An antibody Fv against a STAS domain-containing protein

The surface covered by this antibody was a largely helical face of a STAS domain-containing protein from Geovibrionaceae, with a hydrophobic centre and a polar rim.

Target sequence: MDIRAVDGRTIEITGNIKSLDDYDEIKNVSQSLVAKGADHITFNVLDSLSMVSSVIGYLIKLINVDNITIQVNVWDDRLYNLLDQLNLIELFNVHRK

Starting antibody: VH: QVQLVQSGAEVKKPGSSVKVSCKASGGTISNDFISWVRQAPGQGLEWMGWILPLLGLANYAQKFQGRVIITADESSNTAYMELNSLKSEDTAVYYCAKMDGGDDDDDDDDFFVGLDIWGQGTMVTVSS VL: DIVLTQTPLSLPVSLGDQASISCRSSQSLPESRSIKTLHWYLQKPGQSPKLLIYKASNRFSGVPDRFSGSGSGTDFTLKISRVEAEDLGVYFCSQLVQIMRTTFGAGTKLELK

The predicted pose of the binder on its target:
Amino acid sequence: MDIRAVDGRTIEITGNIKSLDDYDEIKNVSQSLVAKGADHITFNVLDSLSMVSSVIGYLIKLINVDNITIQVNVWDDRLYNLLDQLNLIELFNVHRK
Amino acid sequence: QVQLVQSGAEVKKPGSSVKVSCKASGGTISNDFISWVRQAPGQGLEWMGWILPLLGLANYAQKFQGRVIITADESSNTAYMELNSLKSEDTAVYYCAKMDGGDDDDDDDDFFVGLDIWGQGTMVTVSS
Amino acid sequence: DIVLTQTPLSLPVSLGDQASISCRSSQSLPESRSIKTLHWYLQKPGQSPKLLIYKASNRFSGVPDRFSGSGSGTDFTLKISRVEAEDLGVYFCSQLVQIMRTTFGAGTKLELK
């Protein structure tokens, strides 16, 4: 998985979100934006077919504990379907791309 | 295969607290959503909340918000449920259950298929 | 919150009968989500609940072919083509709701006449 902040509110993710290392990278980039004053993060998830429980949990924590609004743009329908079956589409503000 | 083994039955007085343990063996639960579900005698199932142990992140049913505390200890591979200010209507069997995760290499079945592994249950009796 | 209504609450049968159990959701989710979030459990006497059917129609590992699930929208059905003694117990439907929370129906007790 590769990740970069493309601006002060937007993170781009390529490759599959599948490991604890991927979780650590997502957490670190997101926390950096929050530390710089972001109150919203858009995640552009270009390739991932899935999302591991640690990342799902981290996004829930961002919203419910850290009071950050998010949007998750998904390009792969398999990831959309995973988030849909967990009833997370509305919480994560998921948009199909 | 993960197995969930819960602590033994407890008898409590109204106004006290109970803490039930749920120890996993045959695999780690740190990356799994662990739920607590109770069942009063002759009644249905009532979901109480979940925890993701890795993050220490818990979420509670509105009915139990403020009375329940769900925690985990990763070093012992154990989840806990503490219910405070006990009343007679809290008399129930308390189950822990694991949500089936999408962390297997098995292809094409959808992930997170429900509560697939359950503990044996812990009877908590609240009587004066 | 979503309320799941099961009917009947008690279903007396003879062995070999076909049985049908209904679960109705109080809210309409998007059609694909309502199916993906609905599961069935069996609790045999003196036992913990066990997952039976996931995502409305998929049999969990080790579940016999005589069990089938169907439905969409707000209406879901569990059928047993030929009831066996080991099928007796209480059947619960469940739905995964917002923030991965769970709600259960009140249960349907499958019992001998």

Nothing was tested at the bench: all structures and binding effects here came from computation. H: and L: mark the antibody's heavy and light chains, numbered sequentially rather than by an antibody scheme, and unprefixed residues belong to the target.

At the start, CDR-H2 lay along the helix running from Ser53 to Lys61. CDR-H3 and CDR-L3 covered hydrophobic residues including Ile56, Ile60 and Leu86, while CDR-L1 met the rim around Asp84, Gln85 and Glu90.

1. L:p.Leu96His with L:p.Val97Ser was predicted to bind far worse than the start. L:Leu96 had packed against Leu86 and made a backbone hydrogen bond to Asn87; histidine did neither. Position L:97 hardly met the target in either form, so the lost leucine contacts seemed the likelier cause.

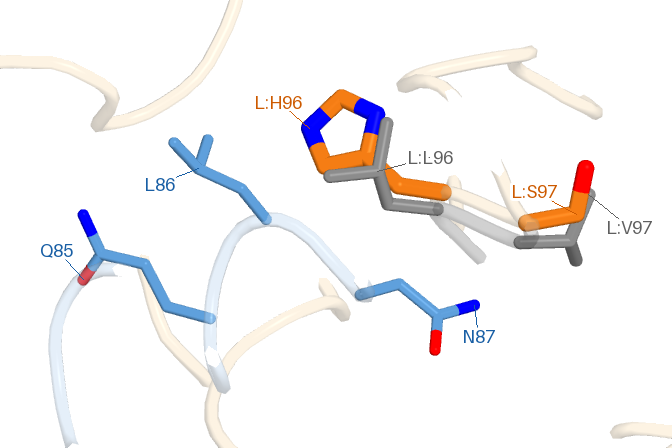
L:p.Leu96His and L:p.Val97Ser beside Gln85, Leu86 and Asn87, with old side chains gray, new ones orange and target residues blue. In every panel, a dashed line is a polar contact in that particular model; the text counts only contacts that most of the models share.

2. H:p.Leu52Phe and H:p.Gly101Met were predicted to be advantageous, giving a new best design so far. The phenylalanine extended the leucine's contact with Ser53 to Ser54 and Gly57, small residues that leave room for a ring. Methionine reached Ser53 and Leu86, where glycine had made no steady contact. Either may have helped by filling space.

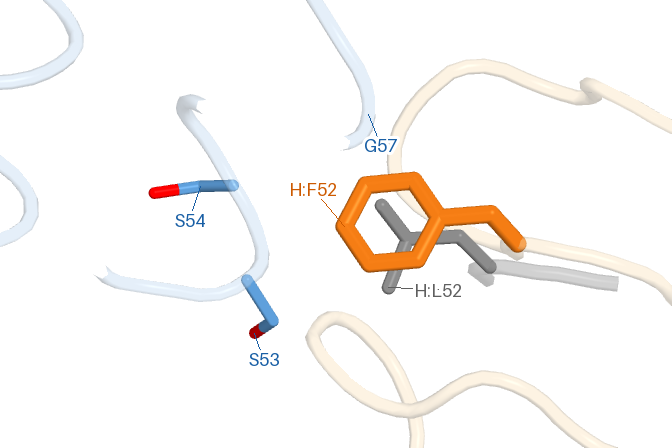
H:p.Leu52Phe with Ser53, Ser54 and Gly57.

3. Combining H:p.Phe33Trp and L:p.Arg33Lys was predicted to be severely damaging relative to design 2. Tryptophan traded Ile60 for Ser53, Ile56 and Gly57. Lysine kept the bonds to Asp84 and Asn87 but lost Ile89 and the Glu90 salt bridge, perhaps because its amine could not span as many partners as arginine's guanidinium.

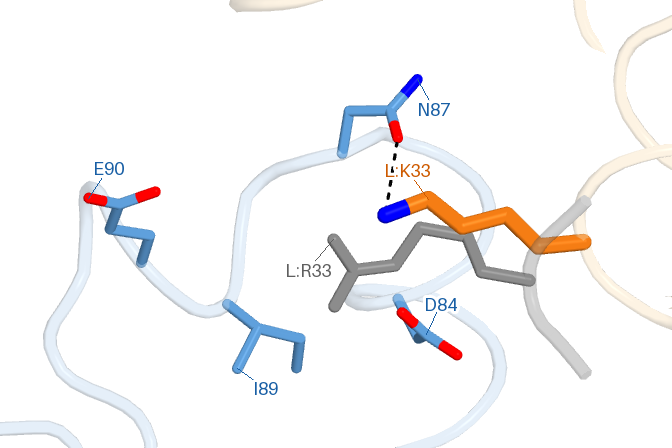
L:p.Arg33Lys with Asp84, Asn87, Ile89 and Glu90.

4. With H:p.Leu54Ile, H:p.Leu55Val and L:p.Thr37Gln, the antibody was predicted to bind worse than design 2. Isoleucine moved from Tyr23 to Leu20, and valine gave up Tyr58 while gaining Tyr23 and a backbone hydrogen bond to Lys61. Glutamine added a hydrogen bond to Gln85. Those gains apparently did not offset the losses, which included the contact of H:Phe52 with Gly57.

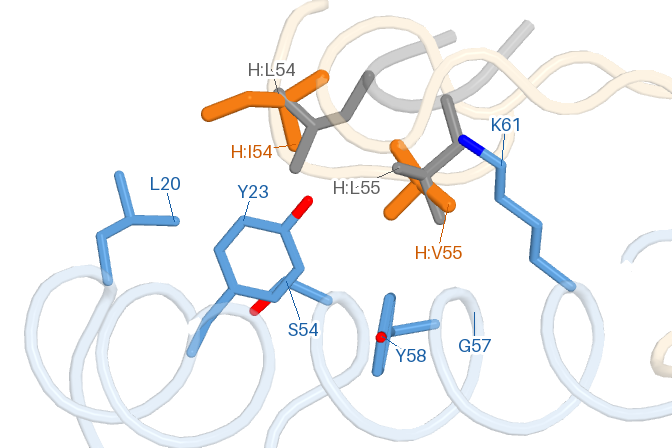
H:p.Leu55Val and H:p.Leu54Ile with Leu20, Tyr23, Gly57, Tyr58 and Lys61.

5. H:p.Phe52Ile plus H:p.Leu54His was predicted to be damaging, leaving design 2 ahead. Histidine kept Tyr23 and added Leu20, but isoleucine touched only Ser53, as the original leucine had. This suggested that a ring covered the Ser54 and Gly57 patch better than a branched chain.

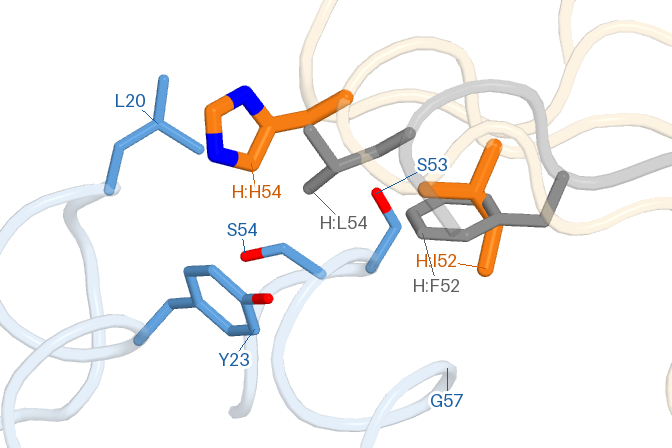
H:p.Phe52Ile and H:p.Leu54His with Leu20, Tyr23, Ser53, Ser54 and Gly57.

6. H:p.Asp107Tyr, H:p.Phe111Thr and L:p.Val97Gly together were predicted to bind better, and all three were carried forward. Tyrosine reached Leu49, where aspartate had had no steady partner. Threonine surrendered the phenylalanine's packing on Leu82 and Gln85, and glycine, like valine, only grazed the target. Meanwhile H:Phe33 and H:Met101 gained Ile56, and H:Val113 gained Gln85, so the loops may have settled more snugly.

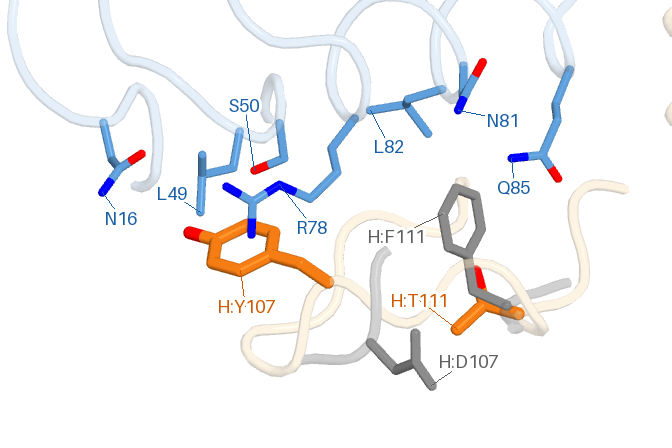
H:p.Phe111Thr and H:p.Asp107Tyr with Leu49, Leu82 and Gln85.

7. The pair H:p.Asp109Asn and L:p.Lys36Arg was predicted to bind worse than design 6. Asparagine made new contacts with Leu82 and the Arg78 backbone. Arginine still touched Gln85 but lost the lysine's hydrogen bond to Asn81 and salt bridge to Asp84. Keeping the charge had not kept the interactions.

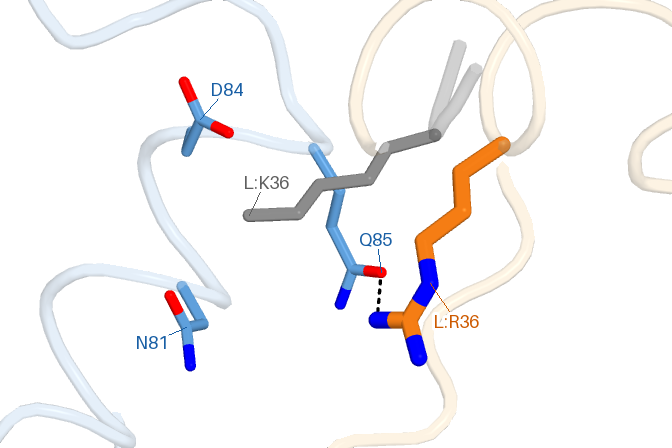
L:p.Lys36Arg with Asn81, Asp84 and Gln85.

8. H:p.Asp103Arg, paired with L:p.Lys36Arg, was predicted to be very damaging. L:Arg36 shed the same two bonds, and H:Arg103 found no steady partner where aspartate had brushed Met51, Val52 and Ser53. The contacts did not readily explain the steeper fall.

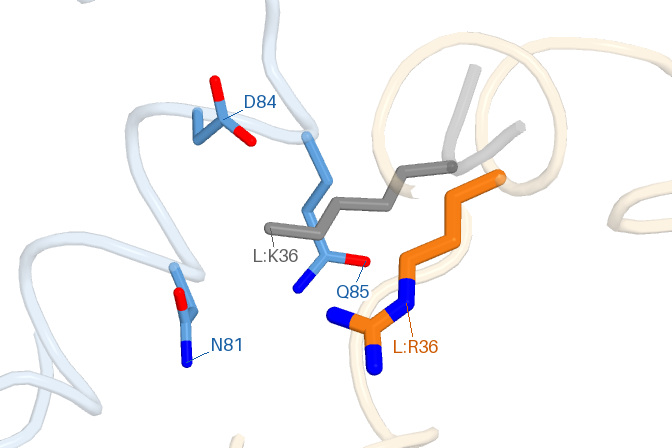
L:p.Lys36Arg with Asn81, Asp84 and Gln85, in design 8.

9. Introducing H:p.Asp103Tyr and H:p.Val113Trp gave a design predicted to bind much worse than design 6. Tyrosine made no steady contact, and tryptophan kept the valine's Leu86 but lost Gln85. Both H:Phe33 and H:Met101 left Ile56, as though the added bulk had disturbed the central packing.

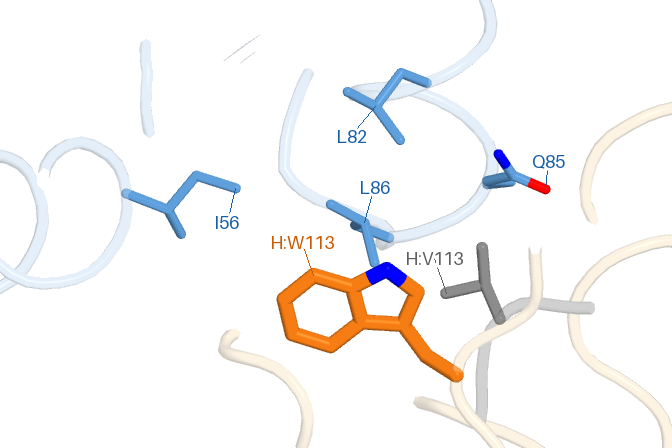
H:p.Val113Trp with Ile56, Leu82, Gln85 and Leu86.

10. H:p.Leu55Val, H:p.Tyr107Asp and L:p.Gly97Val were predicted to be strongly damaging. The last two reversed part of design 6, and the Leu49 contact vanished, as did that of H:Met101 with Ile56. L:Val97 only skimmed Asn87, while H:Val55 exchanged Gly57 for Tyr23. That third change prevented a clean test of the reversals.

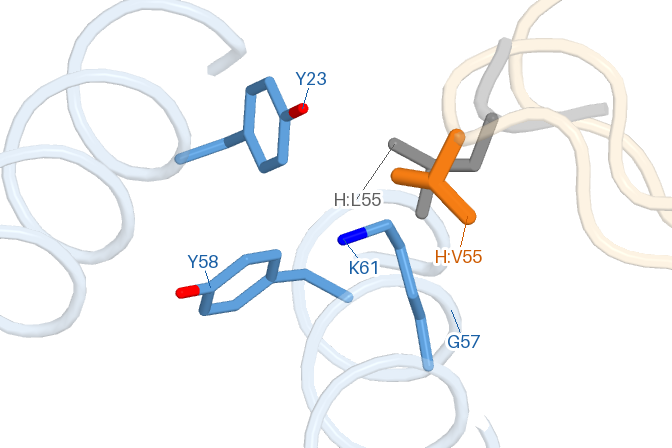
H:p.Leu55Val with Tyr23, Gly57, Tyr58 and Lys61.

11. A design carrying H:p.Leu55Gln and L:p.Leu29Asp was predicted to bind far worse than design 6. Glutamine hydrogen-bonded to Tyr23 but left Gly57. Aspartate lost the leucine's faint touch on Asn87, and nearby L:Arg33 lost its Asn87 hydrogen bond, possibly because the new charge unsettled CDR-L1.

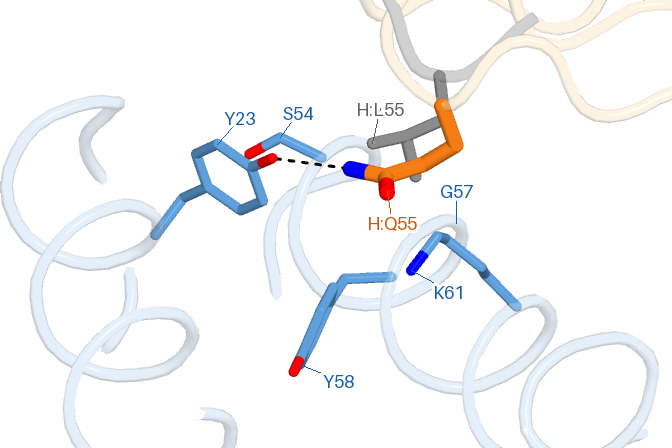
H:p.Leu55Gln with Tyr23, Gly57, Tyr58 and Lys61.

12. L:p.Thr37Ser, L:p.Lys55Ser and L:p.Leu96His were jointly predicted to be damaging. The short serines gave up the threonine's packing and the lysine's hydrogen bond at Gln85. Histidine bonded to the Gln85 backbone but again lost Leu86 and Asn87. H:Tyr107 gained contacts with Asn81, Leu82 and Gln85, apparently too little to compensate.

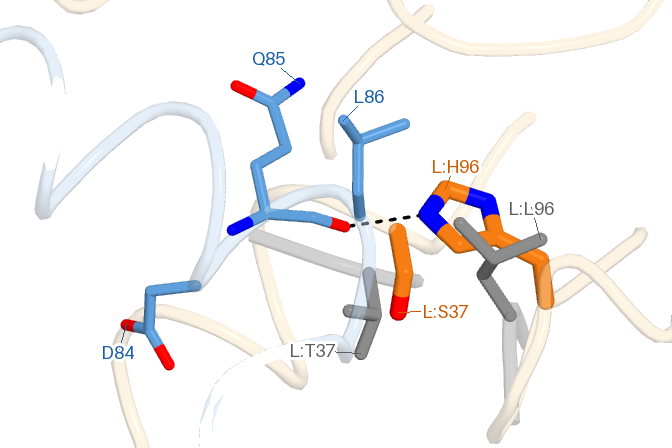
L:p.Leu96His and L:p.Thr37Ser with Asp84, Gln85 and Leu86.

13. H:p.Leu55Asp with L:p.Thr37Gln was predicted to bind much worse, so design 6 remained the best design so far. Aspartate gained a Tyr23 hydrogen bond and a Lys27 salt bridge but abandoned Gly57 and Tyr58. Glutamine swapped packing on Gln85 for a hydrogen bond. Exposed polar bonds compete with water and probably could not replace the lost packing, which extended to Ile56.

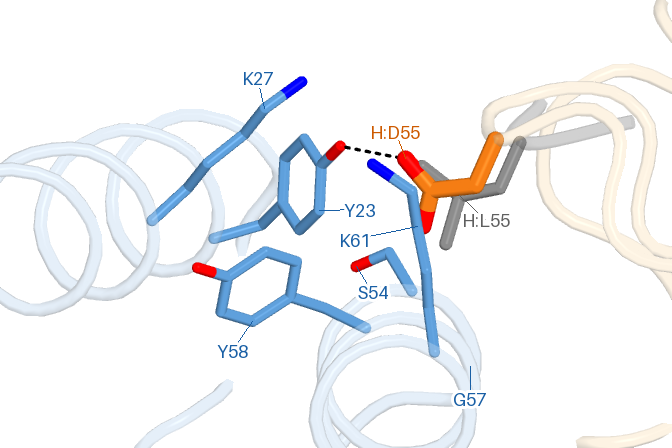
H:p.Leu55Asp with Tyr23, Lys27, Gly57, Tyr58 and Lys61.

14. The substitutions H:p.Phe52Ile, H:p.Leu57Lys and L:p.Met100Tyr were predicted to be highly damaging. The complex could not be modelled reliably, so any explanation rested on the old contacts. The ring over Gly57 was gone, a positive charge replaced the leucine against Ile60 and Lys61, and tyrosine may have crowded the methionine's place beside Leu86.

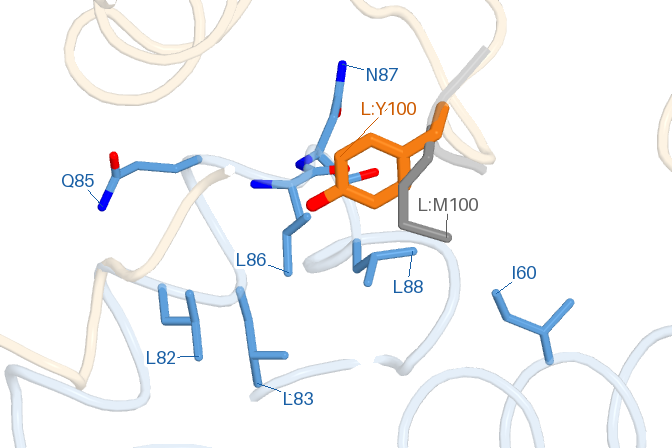
L:p.Met100Tyr, overlaid on the earlier design's pose, with Ile60, Leu86 and Leu88.

15. With L:p.Leu96Tyr and L:p.Gly97Thr, the Fv was predicted to bind far worse than design 6. Tyrosine still packed against Leu86 but bonded to the Gln85 backbone in place of Asn87, which threonine merely brushed. Every replacement of L:Leu96 had cost the Asn87 bond, suggesting that leucine helped position this loop.

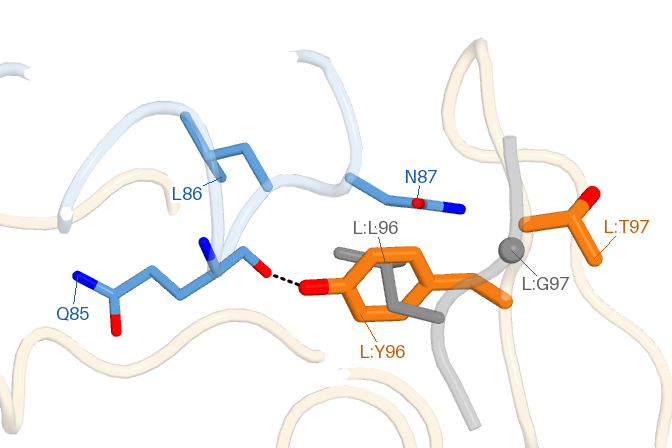
L:p.Leu96Tyr and L:p.Gly97Thr with Gln85, Leu86 and Asn87.

16. H:p.Asn31Pro, H:p.Gly102Trp and L:p.Ile99Asp were predicted to do severe damage, and no trustworthy binding arrangement emerged. The first two positions had been marginal contacts, although proline and tryptophan could have reshaped their loops. L:Ile99 had rested against Ile60 and Leu91, where burying a carboxylate would probably be costly.

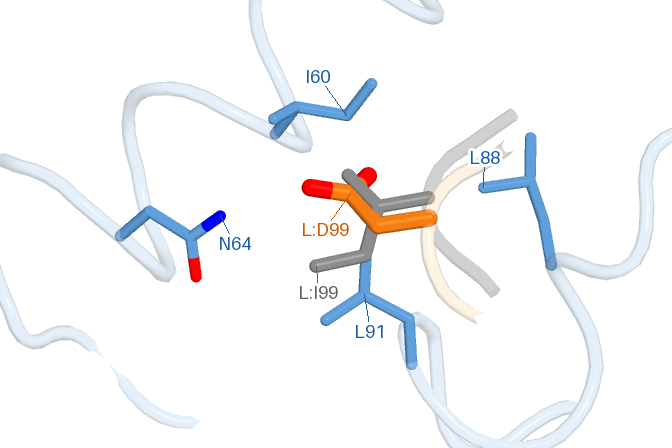
L:p.Ile99Asp, overlaid on the earlier design's pose, with Ile60, Leu88 and Leu91.

17. H:p.Asp103Asn and L:p.Met100Leu were predicted to bind better than design 6, and both were kept. Where aspartate had scarcely touched, asparagine hydrogen-bonded to Ser53 and the Met51 backbone and packed against Leu82. Its amide can donate hydrogen bonds, which a carboxylate cannot. Leucine widened the methionine's Leu86 contact to include Ile60 and Leu88. These gains seemed to outweigh losses elsewhere, including the bond from L:Lys36 to Asn81.

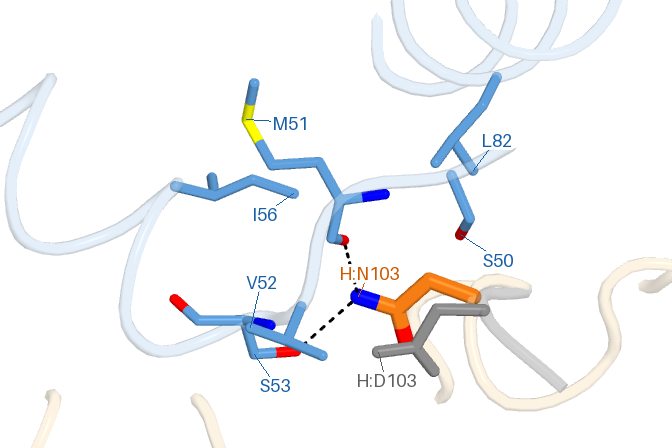
H:p.Asp103Asn with Met51, Ser53 and Leu82.

18. H:p.Met101Asn, H:p.Thr111Ser and L:p.Leu100Ile were predicted to be very damaging relative to design 17. Serine gained a backbone hydrogen bond to Gln85, but asparagine lost the methionine's Ile56 and Leu86, and isoleucine retained only Leu88. H:Asn103 also lost both hydrogen bonds and Leu82. Thinner coverage of the hydrophobic centre was a plausible cause.

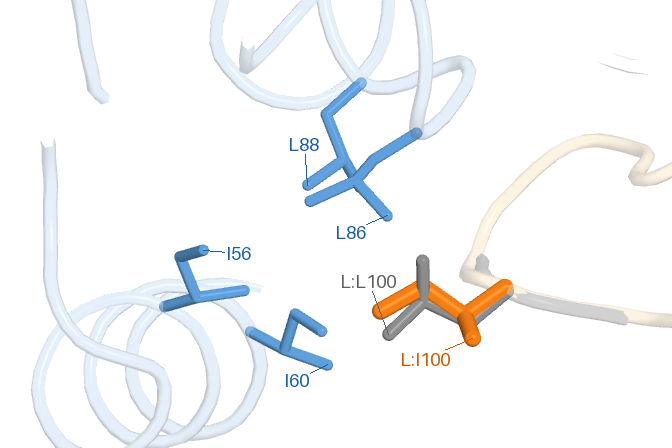
L:p.Leu100Ile with Ile56, Ile60, Leu86 and Leu88.

Design 17 was the best overall, combining the substitutions of designs 2, 6 and 17. It was predicted to bind far better than the start, with a confidently modelled interface.

Final antibody: VH: QVQLVQSGAEVKKPGSSVKVSCKASGGTISNDFISWVRQAPGQGLEWMGWIFPLLGLANYAQKFQGRVIITADESSNTAYMELNSLKSEDTAVYYCAKMDMGNDDDYDDDTFVGLDIWGQGTMVTVSS VL: DIVLTQTPLSLPVSLGDQASISCRSSQSLPESRSIKTLHWYLQKPGQSPKLLIYKASNRFSGVPDRFSGSGSGTDFTLKISRVEAEDLGVYFCSQLGQILRTTFGAGTKLELK

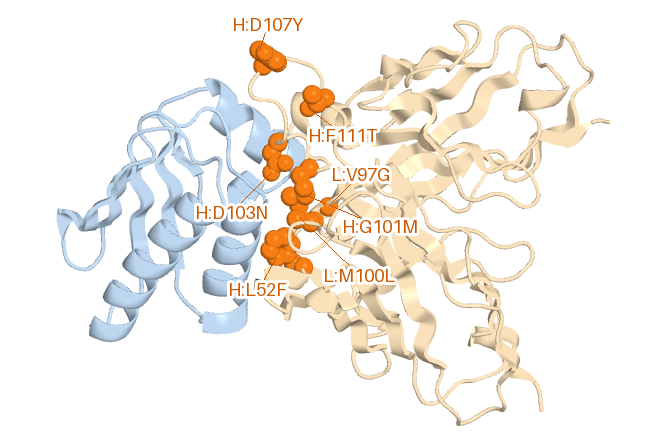
The final complex, with the target pale blue, the antibody pale orange and side chains that differ from the start as orange spheres.

What did this target want? Since substitutions always came in groups, each preference remained an inference. The predictions favored hydrophobic coverage of Ile56, Ile60, Leu86, Leu88 and Leu91, supplied by H:Phe33, H:Trp50, H:Met101, H:Val113, L:Leu96, L:Ile99 and L:Leu100. Along the Ser53 to Lys61 helix, they favored a ring at H:52 and leucines at H:54, H:55 and H:57. At the rim they favored L:Arg33 against Asp84 and Glu90, L:Lys36 against Asp84, L:Lys55 against Gln85, and a small neutral amide at H:103. Backbone bonds from L:Leu96 and L:Gly97 secured Asn87.

The predictions argued against polar or charged replacements for the packing residues, against bulky side chains at H:103 and H:113, and against treating lysine and arginine, or leucine and isoleucine, as interchangeable. New hydrogen bonds looked most promising when the hydrophobic centre stayed covered.